# Nanobody design against a bacterial OB-fold protein

The target is a nucleic acid binding OB-fold protein (tRNA/helicase-type) from Pseudomonadota, possibly a single domain of it.

Target sequence: MKKMLLGVALAGLLGLSGCDYLPFGFTPVKEIMTSPAQFEGKEVRVKGKVKDIVKVPLVDLKLYVLDDGSGEVTVVAGESLPAVNETVTVKGVVESMAIMGGESIGLRIKEKKRF

Starting nanobody, numbered sequentially along the chain: QVQLQESGGGLVQAGGSLRLSCAASGSTIDVYLTTWYRQAPGKQREWVATMTSDGGLYYASSVEGRFTLSRDNAKNTVYLQMNSLKPEDTAVYYCNLIQGNRFYWGQGTQVTVSS

Folding the sequences together gives this model.
Amino acid sequence: MKKMLLGVALAGLLGLSGCDYLPFGFTPVKEIMTSPAQFEGKEVRVKGKVKDIVKVPLVDLKLYVLDDGSGEVTVVAGESLPAVNETVTVKGVVESMAIMGGESIGLRIKEKKRF
Amino acid sequence: QVQLQESGGGLVQAGGSLRLSCAASGSTIDVYLTTWYRQAPGKQREWVATMTSDGGLYYASSVEGRFTLSRDNAKNTVYLQMNSLKPEDTAVYYCNLIQGNRFYWGQGTQVTVSS
């Protein structure tokens, strides 16, 4: 029981991937959203479930909401949108007060890569 | 917290008109990207029209020339004027607002166009 609980906790921290250690792999969305100035311009890695998508074709706007259990953040997709309810890992840059398609959408992650 | 209420749906004969409203409630909000989507039974959600915060208007080719967006900033309300309605326009219409880092959806309003 003790080993299994510790293993689950460590596997939860390390088991987000064998290559993605929690201290080095994933940033909690809550930390990004509560400290935007610290994260502005920083590359982060976030893992979560896609809760919603928005596509506006003529302004080339592709957004999705990613929920990692600690909070929700909007991601500007690259070439494609993920499916709603899909779990994804996103590497991207935190940006604030962005203008896209003539709109300011506030704090977001600009996706570089999705796994 | 922003809440959205769609209204103005109903039953109309082909060639008729309806005006849909998307009213936001909450504090005054300076920036919206407002999009209408529609979903017919058994079909995927379809983009209809978008108004950007700077007043840009974009329409799907299937509705261009028949549907018109407008906004009343004092009422925090966006309107979709639907003219020359066709049976193919029958769907649940959803309003979507982007404000800050969140998506807001209404519950939808049914539009039924009889032949």

Every structure and binding effect described here is predicted by computation rather than measured.

## CDR3 and CDR1 against the target's strands

Trial 1 makes the change F103D in the binder's CDR3, where the phenylalanine rests against target D52, I53, V54, L63 and V65. The variant ranks worse than the starting design and cannot be placed reliably on the target. A carboxylate probably suits neither this largely nonpolar patch nor the like charge of target D52.

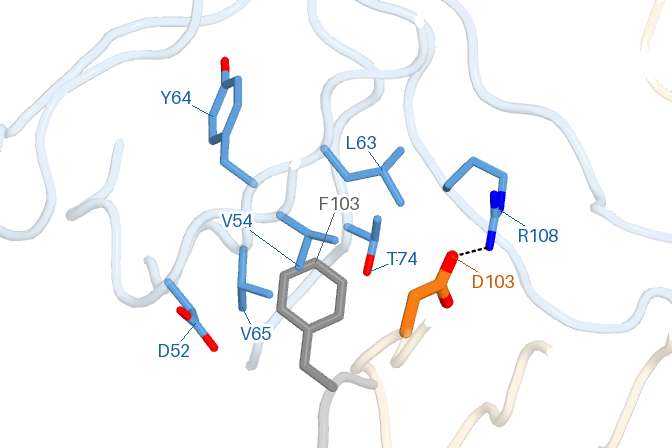
F103D near target D52, V54, L63 and V65, with the old side chain gray, the new one orange and target residues blue. Here and below, any dashes link polar atoms that lie close in one sampled model; only those that persist from model to model count as bonds in the text.

Trial 2 combines S53N + F103Q. Binder S53, in CDR2, hydrogen-bonds to target E103, while F103 covers the patch just described. This pair ranks lower, again with an uncertain binding mode. Losing the ring is a plausible cause, though S53N may contribute.

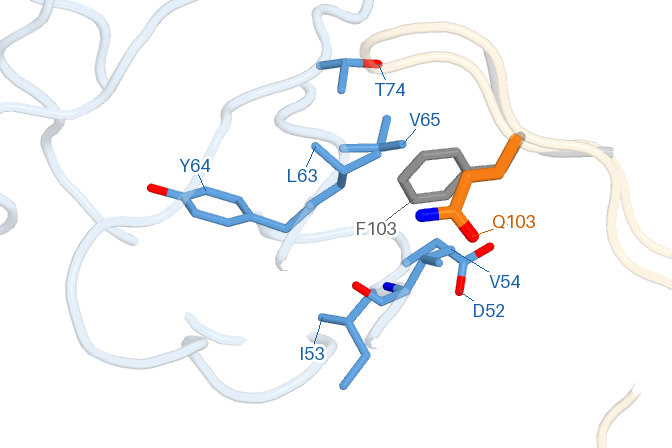
F103Q, laid onto the earlier design's pose, near target D52, V54, L63 and V65.

Trial 3 tests L33S in CDR1, replacing a leucine that lies against target E103. The modelled interface deteriorates, and no dependable pose emerges. Serine may be too small and polar here.

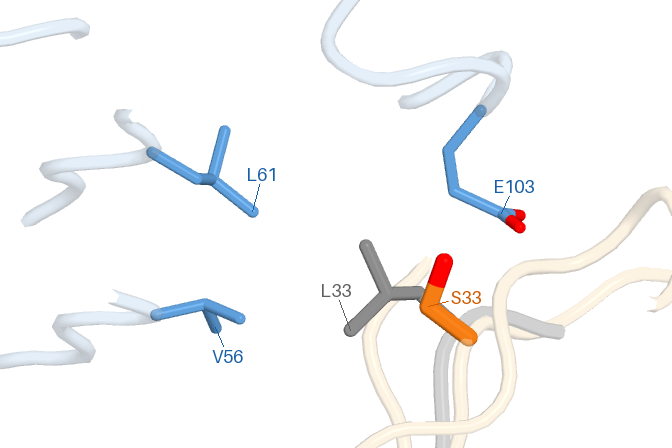
L33S, laid onto the earlier design's pose, near target V56, L61 and E103.

Trial 4 introduces L33F + T35I + T52H + N96I. Besides L33's contact with target E103, the old residues make only light ones: T35 with target V56, T52 with target G101 and E103, and N96 with target V54. The design ranks worse and its placement is unclear. Added bulk could be responsible, but no single change can be blamed.

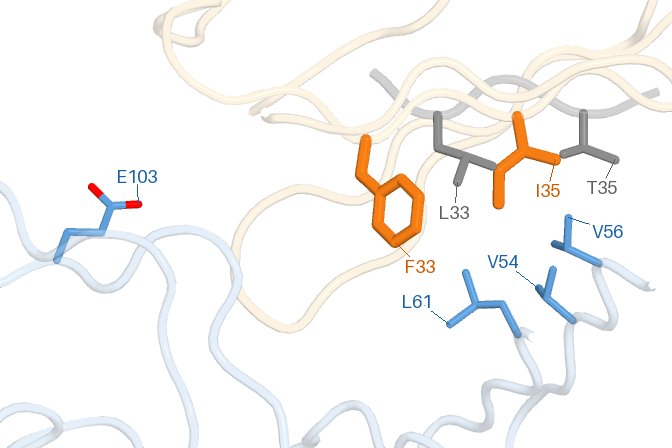
L33F + T35I near target V54, V56, L61 and E103.

## CDR2 and the target loop around L58

Trial 5 makes Y58V in CDR2, where the tyrosine leans on target L58 and V59. It ranks about level with the start, which remains the current lead. Valine keeps only the contact with target L58. The pose shifts, bringing binder N101 against target G106 and costing framework R45 its hydrogen bond to the backbone of target I53. Gain and loss may roughly cancel.

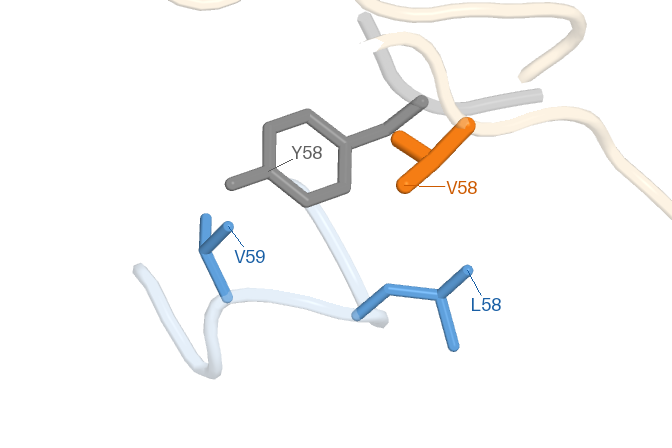
Y58V beside target L58 and V59.

Trial 6 removes that same side chain entirely with Y58G. The variant ranks better and becomes the current lead. Glycine only grazes target L58, which now meets binder T50 instead of W47, and the R45 hydrogen bond is again lost. Clearing this space may let the target loop settle against T50 in a way that neither tyrosine nor valine allows.

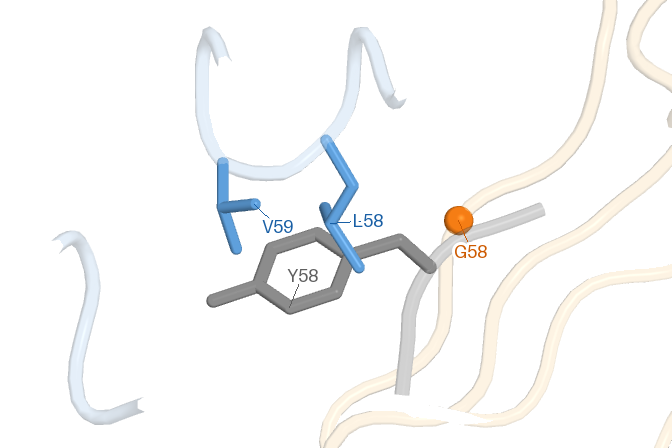
Y58G beside target L58 and V59.

Trial 7 pairs G56T + N101A. In the current lead, binder G56 brushes target L58, and N101, in CDR3, lies against target G106 and L107. The modelled interface improves, and both changes are carried forward. T56 stays in light contact, while A101 hydrogen-bonds through its backbone to target T74 and nestles against target T74, G106 and R108. The smaller side chain may let CDR3 approach more closely, although neither change is tested alone.

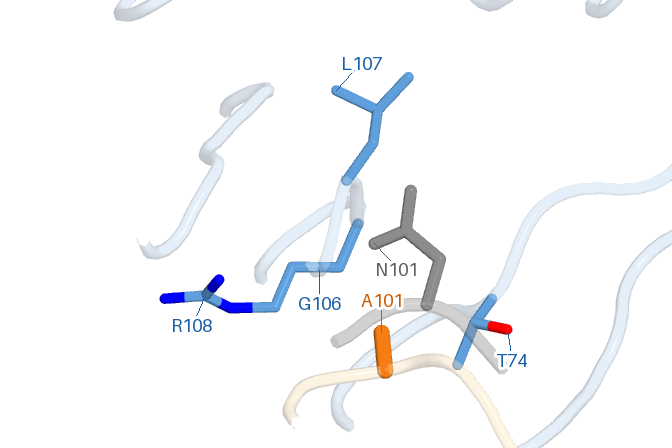
N101A near target T74, G106, L107 and R108, with the old binder laid onto the new pose.

## CDR3 and the surrounding positions

Trial 8 tries V31L at a CDR1 position with no lasting target contact. The ranking is essentially unchanged, so the current lead stays. Leucine does not engage the target either, and a new contact between binder A101 and target L107 brings no evident benefit.

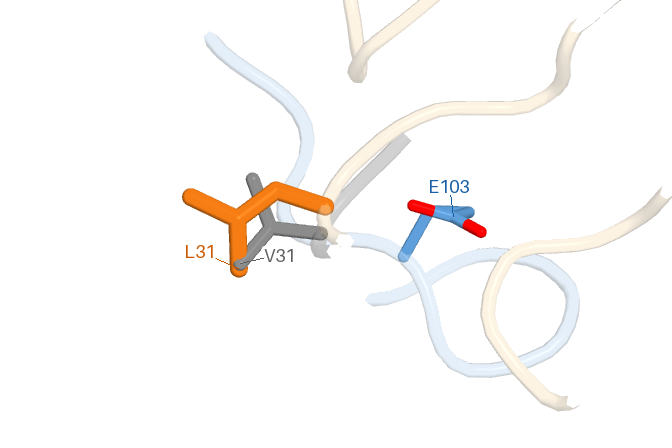
V31L with target E103.

Trial 9 applies G100T + R102Y in CDR3. G100 lightly touches target L63 and M97, and R102 forms a salt bridge with target E103. The result ranks lower. T100 presses against target M97 and G106, while Y102 contacts target I105 and G106 and hydrogen-bonds to the backbone of target G106 and L107. These additions may not repay the lost charge pair, or the threonine may constrain the loop.

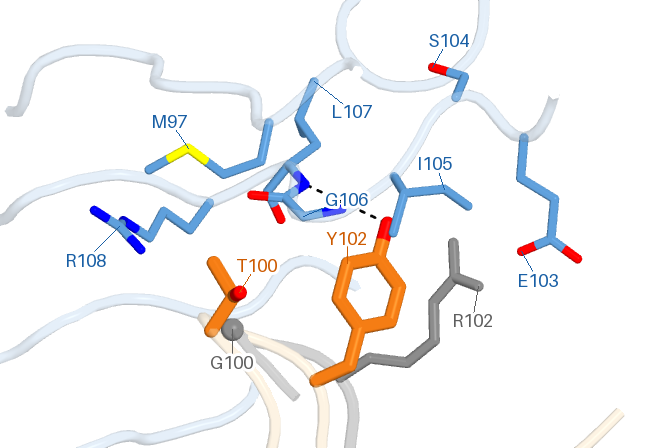
G100T + R102Y near target M97, E103, I105, G106 and L107.

Trial 10 makes L33V + I98V + R102Q + F103L. In the current lead, L33 rests on target V56, I98 on target L61, and F103 on target D52, V54, L63 and V65, while R102 pairs with target E103. The modelled interface deteriorates sharply. Both valines make only glancing contact, Q102 has no stable partner, and L103 retains just target V54 and L63. Thinner packing and the missing salt bridge probably add up.

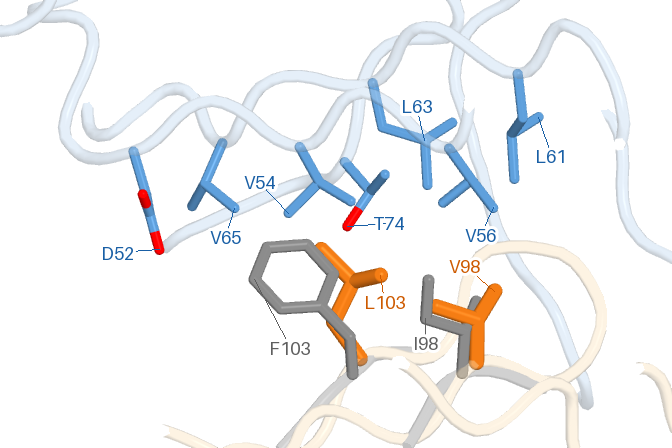
I98V + F103L near target V54, L61, L63 and V65.

Trial 11 combines L33I + T52E + G58I + F103L. L33 and F103 start with those same contacts, while binder T52 skims target L58 and V59, and G58 skims target L58. This design ranks far worse, with no trustworthy pose. Refilling position 58 and removing the ring are both suspects, as is a new charge beside a nonpolar loop.

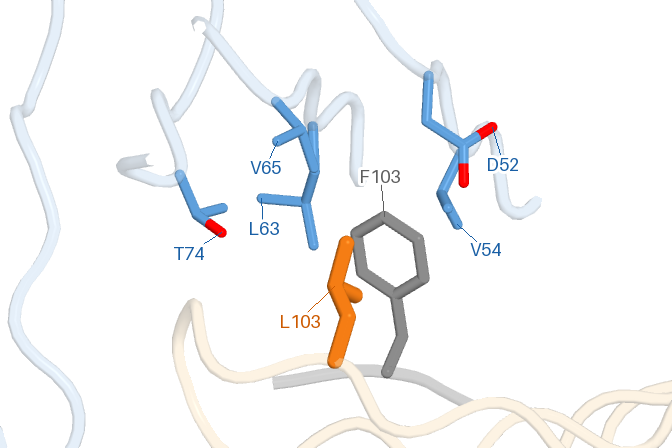
F103L near target D52, V54, L63 and V65.

Trial 12 tests N96H, at a CDR3 residue that only just reaches target V54. The variant ranks lower. Histidine sits more firmly against that valine, but binder A101 loses its packing against target T74. A larger residue here may nudge CDR3 out of position.

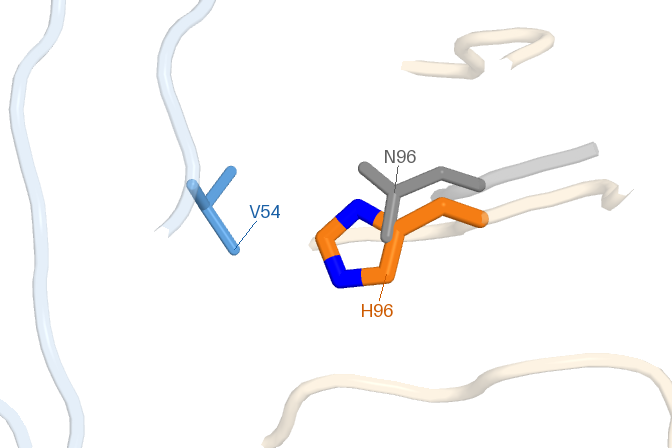
N96H beside target V54.

Trial 13 makes G58R + A101L. Binder G58 is in faint contact with target L58, and A101 is tucked against target T74, G106 and R108. The pair ranks much lower and cannot be positioned with confidence. Both changes add bulk where earlier gains came with smaller residues, so crowding at either site is plausible.

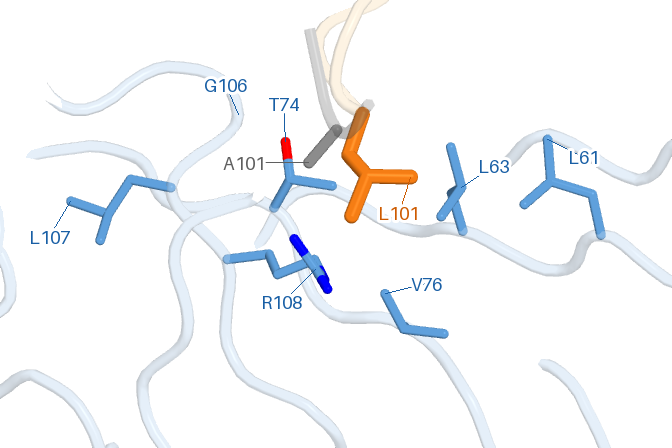
A101L near target T74, G106, L107 and R108.

## CDR1, CDR2 and the edges of the interface

Trial 14 takes L33V alone, shortening the side chain that meets target V56. It ranks much the same as the current lead and is not kept. Valine makes lighter contact with target V56 at little apparent cost, suggesting that the drop in trial 10 depends on the other changes.

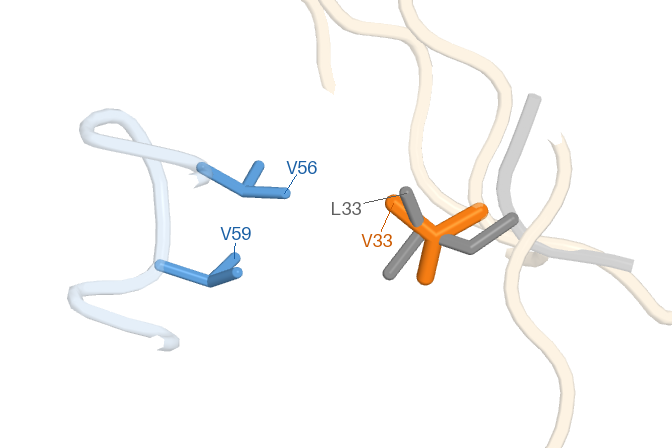
L33V near target V56 and V59.

Trial 15 introduces T28I at a CDR1 position without a persistent target contact. The design ranks higher and takes over as the current lead. Isoleucine also stays off the target, yet binder Y37 now rests against target V54, I98 meets target L63, and A101 gains a backbone-to-backbone hydrogen bond with target I105. The effect appears indirect, and the contacts do not show how it arises.

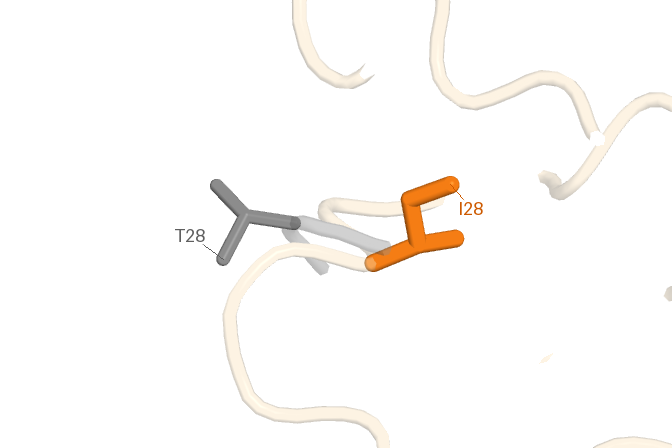
T28I, with no target residue close enough to be drawn.

Trial 16 applies Y32P + T50D + L57N + N96Y. Binder T50 lies against target V56 and L58. The other contacts are slight: Y32 with target V59 and L61, L57 with target L58, and N96 with target V54. The variant ranks far lower.

P32 loses touch with the target and N57 stays peripheral, while D50 adds a hydrogen bond to the backbone of target L58 and Y96 presses on target V54. Binder L33, T35 and T52 gain contacts, but Y37 loses target V54, and A101 loses target R108 and its bond to target I105. Charge among nonpolar residues, bulk at position 96 or the proline could each be responsible.

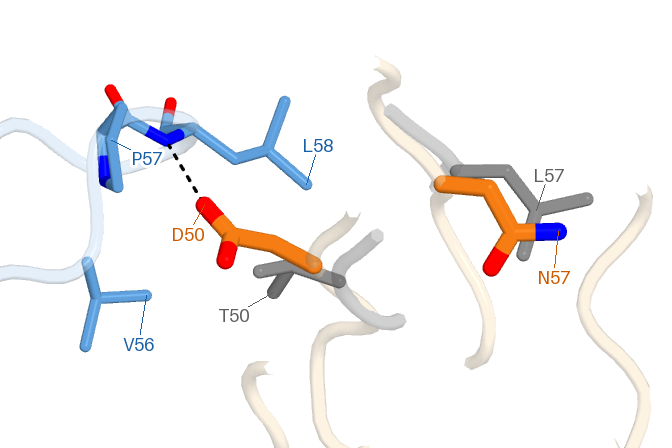
T50D + L57N near target V56, P57 and L58.

Trial 17 makes L33I + S53T + D54E + G100A. L33 now rests on target V56 and V59, binder S53 and D54 have no regular partners, and G100 grazes target I105 and G106. The modelled interface improves, giving a new current lead with all four changes. I33 just reaches target L61, T53 and E54 remain unengaged, and A100 brushes target M97, I105, G106 and L107. Binder F103 extends to target Y64, while A101 loses its bond to target I105. CDR3 may be better seated, but the credit cannot be divided.

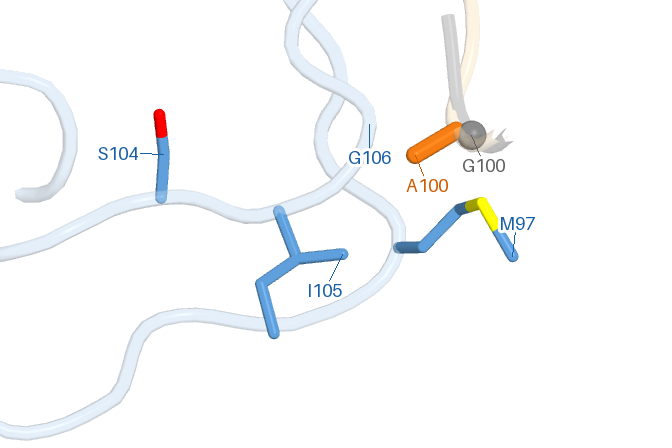
G100A near target M97, I105 and G106.

Trial 18 tests L57Y in CDR2, where the leucine lightly contacts target L58. The ranking holds about steady, and the change is not adopted. Tyrosine is equally peripheral, and binder T56 gains contact with target L58 to no clear advantage.

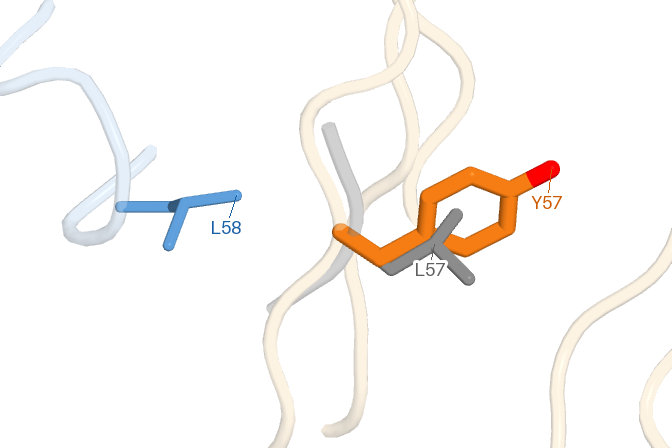
L57Y beside target L58.

Trial 19 pairs A100G + F103Q. A100 skims target M97 and I105 through L107, while F103 spans target D52, I53, V54, L63, Y64 and V65. The design ranks far worse. G100 only grazes target M97, Q103 keeps only target V54, and binder Y37 loses that valine. Binder R45 gains a salt bridge with target D52 and a hydrogen bond to the backbone of target I53, apparently without compensating. Since earlier leads tolerate G100, the missing ring is the likelier cause.

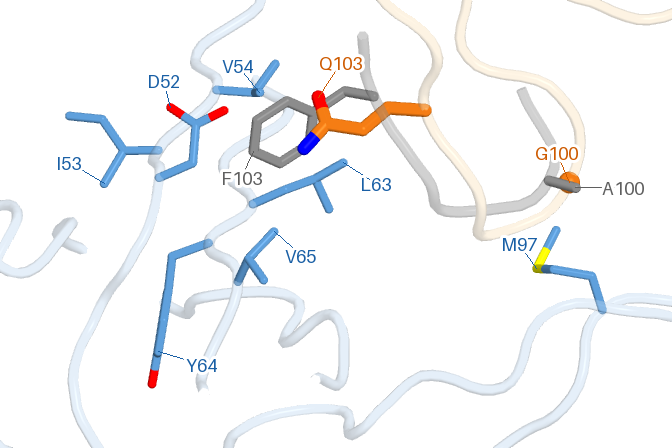
A100G + F103Q near target V54, L63, Y64, V65 and M97.

## What the target wants from a binder

The best design overall comes from trial 17 and carries T28I + L33I + S53T + D54E + G56T + Y58G + G100A + N101A. It ranks far better than the start, and its predicted interface is confident.

Final sequence: QVQLQESGGGLVQAGGSLRLSCAASGSIIDVYITTWYRQAPGKQREWVATMTTEGTLGYASSVEGRFTLSRDNAKNTVYLQMNSLKPEDTAVYYCNLIQAARFYWGQGTQVTVSS

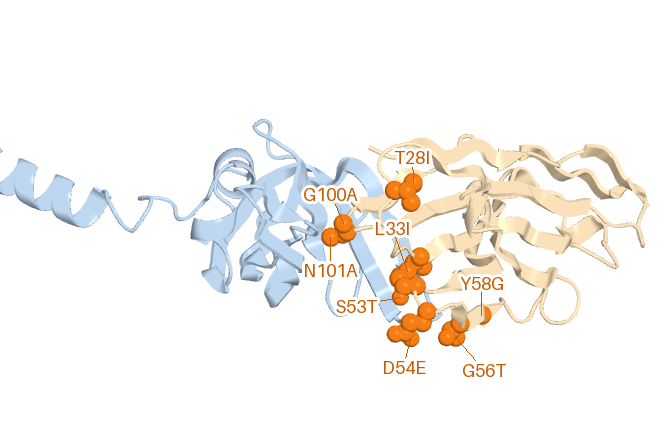
The whole final complex, with the target pale blue, the binder pale orange and side chains that differ from the start as orange spheres.

The predictions favor broad nonpolar contact with the target's strands, centred on binder F103 over target D52 to V54 and L63 to V65. Every variant lacking this ring ranks lower. Binder I98 adds aliphatic contact with target L63. Framework aromatics also carry the interface: Y37 meets target V54 and hydrogen-bonds to the backbone of target K55, W105 meets target V54 and hydrogen-bonds to target D52, and W47 rests against target P57.

Elsewhere the models favor small residues. Glycine at binder position 58 appears to let T50 meet target L58 as well as V56, and alanine at 101 fits beside target G106 and R108 while its backbone bonds to target T74. Position 33 accepts leucine, valine or isoleucine but fares worse with serine, and isoleucine at 28 seems to help indirectly.

The predictions argue against polar or smaller residues at binder position 103 and added bulk at 96. They also caution against enlarging 58 or 101, charging 50 or replacing R102, though that evidence comes largely from combined changes. New hydrogen bonds and salt bridges do not appear to make up for lost packing on the target's strands.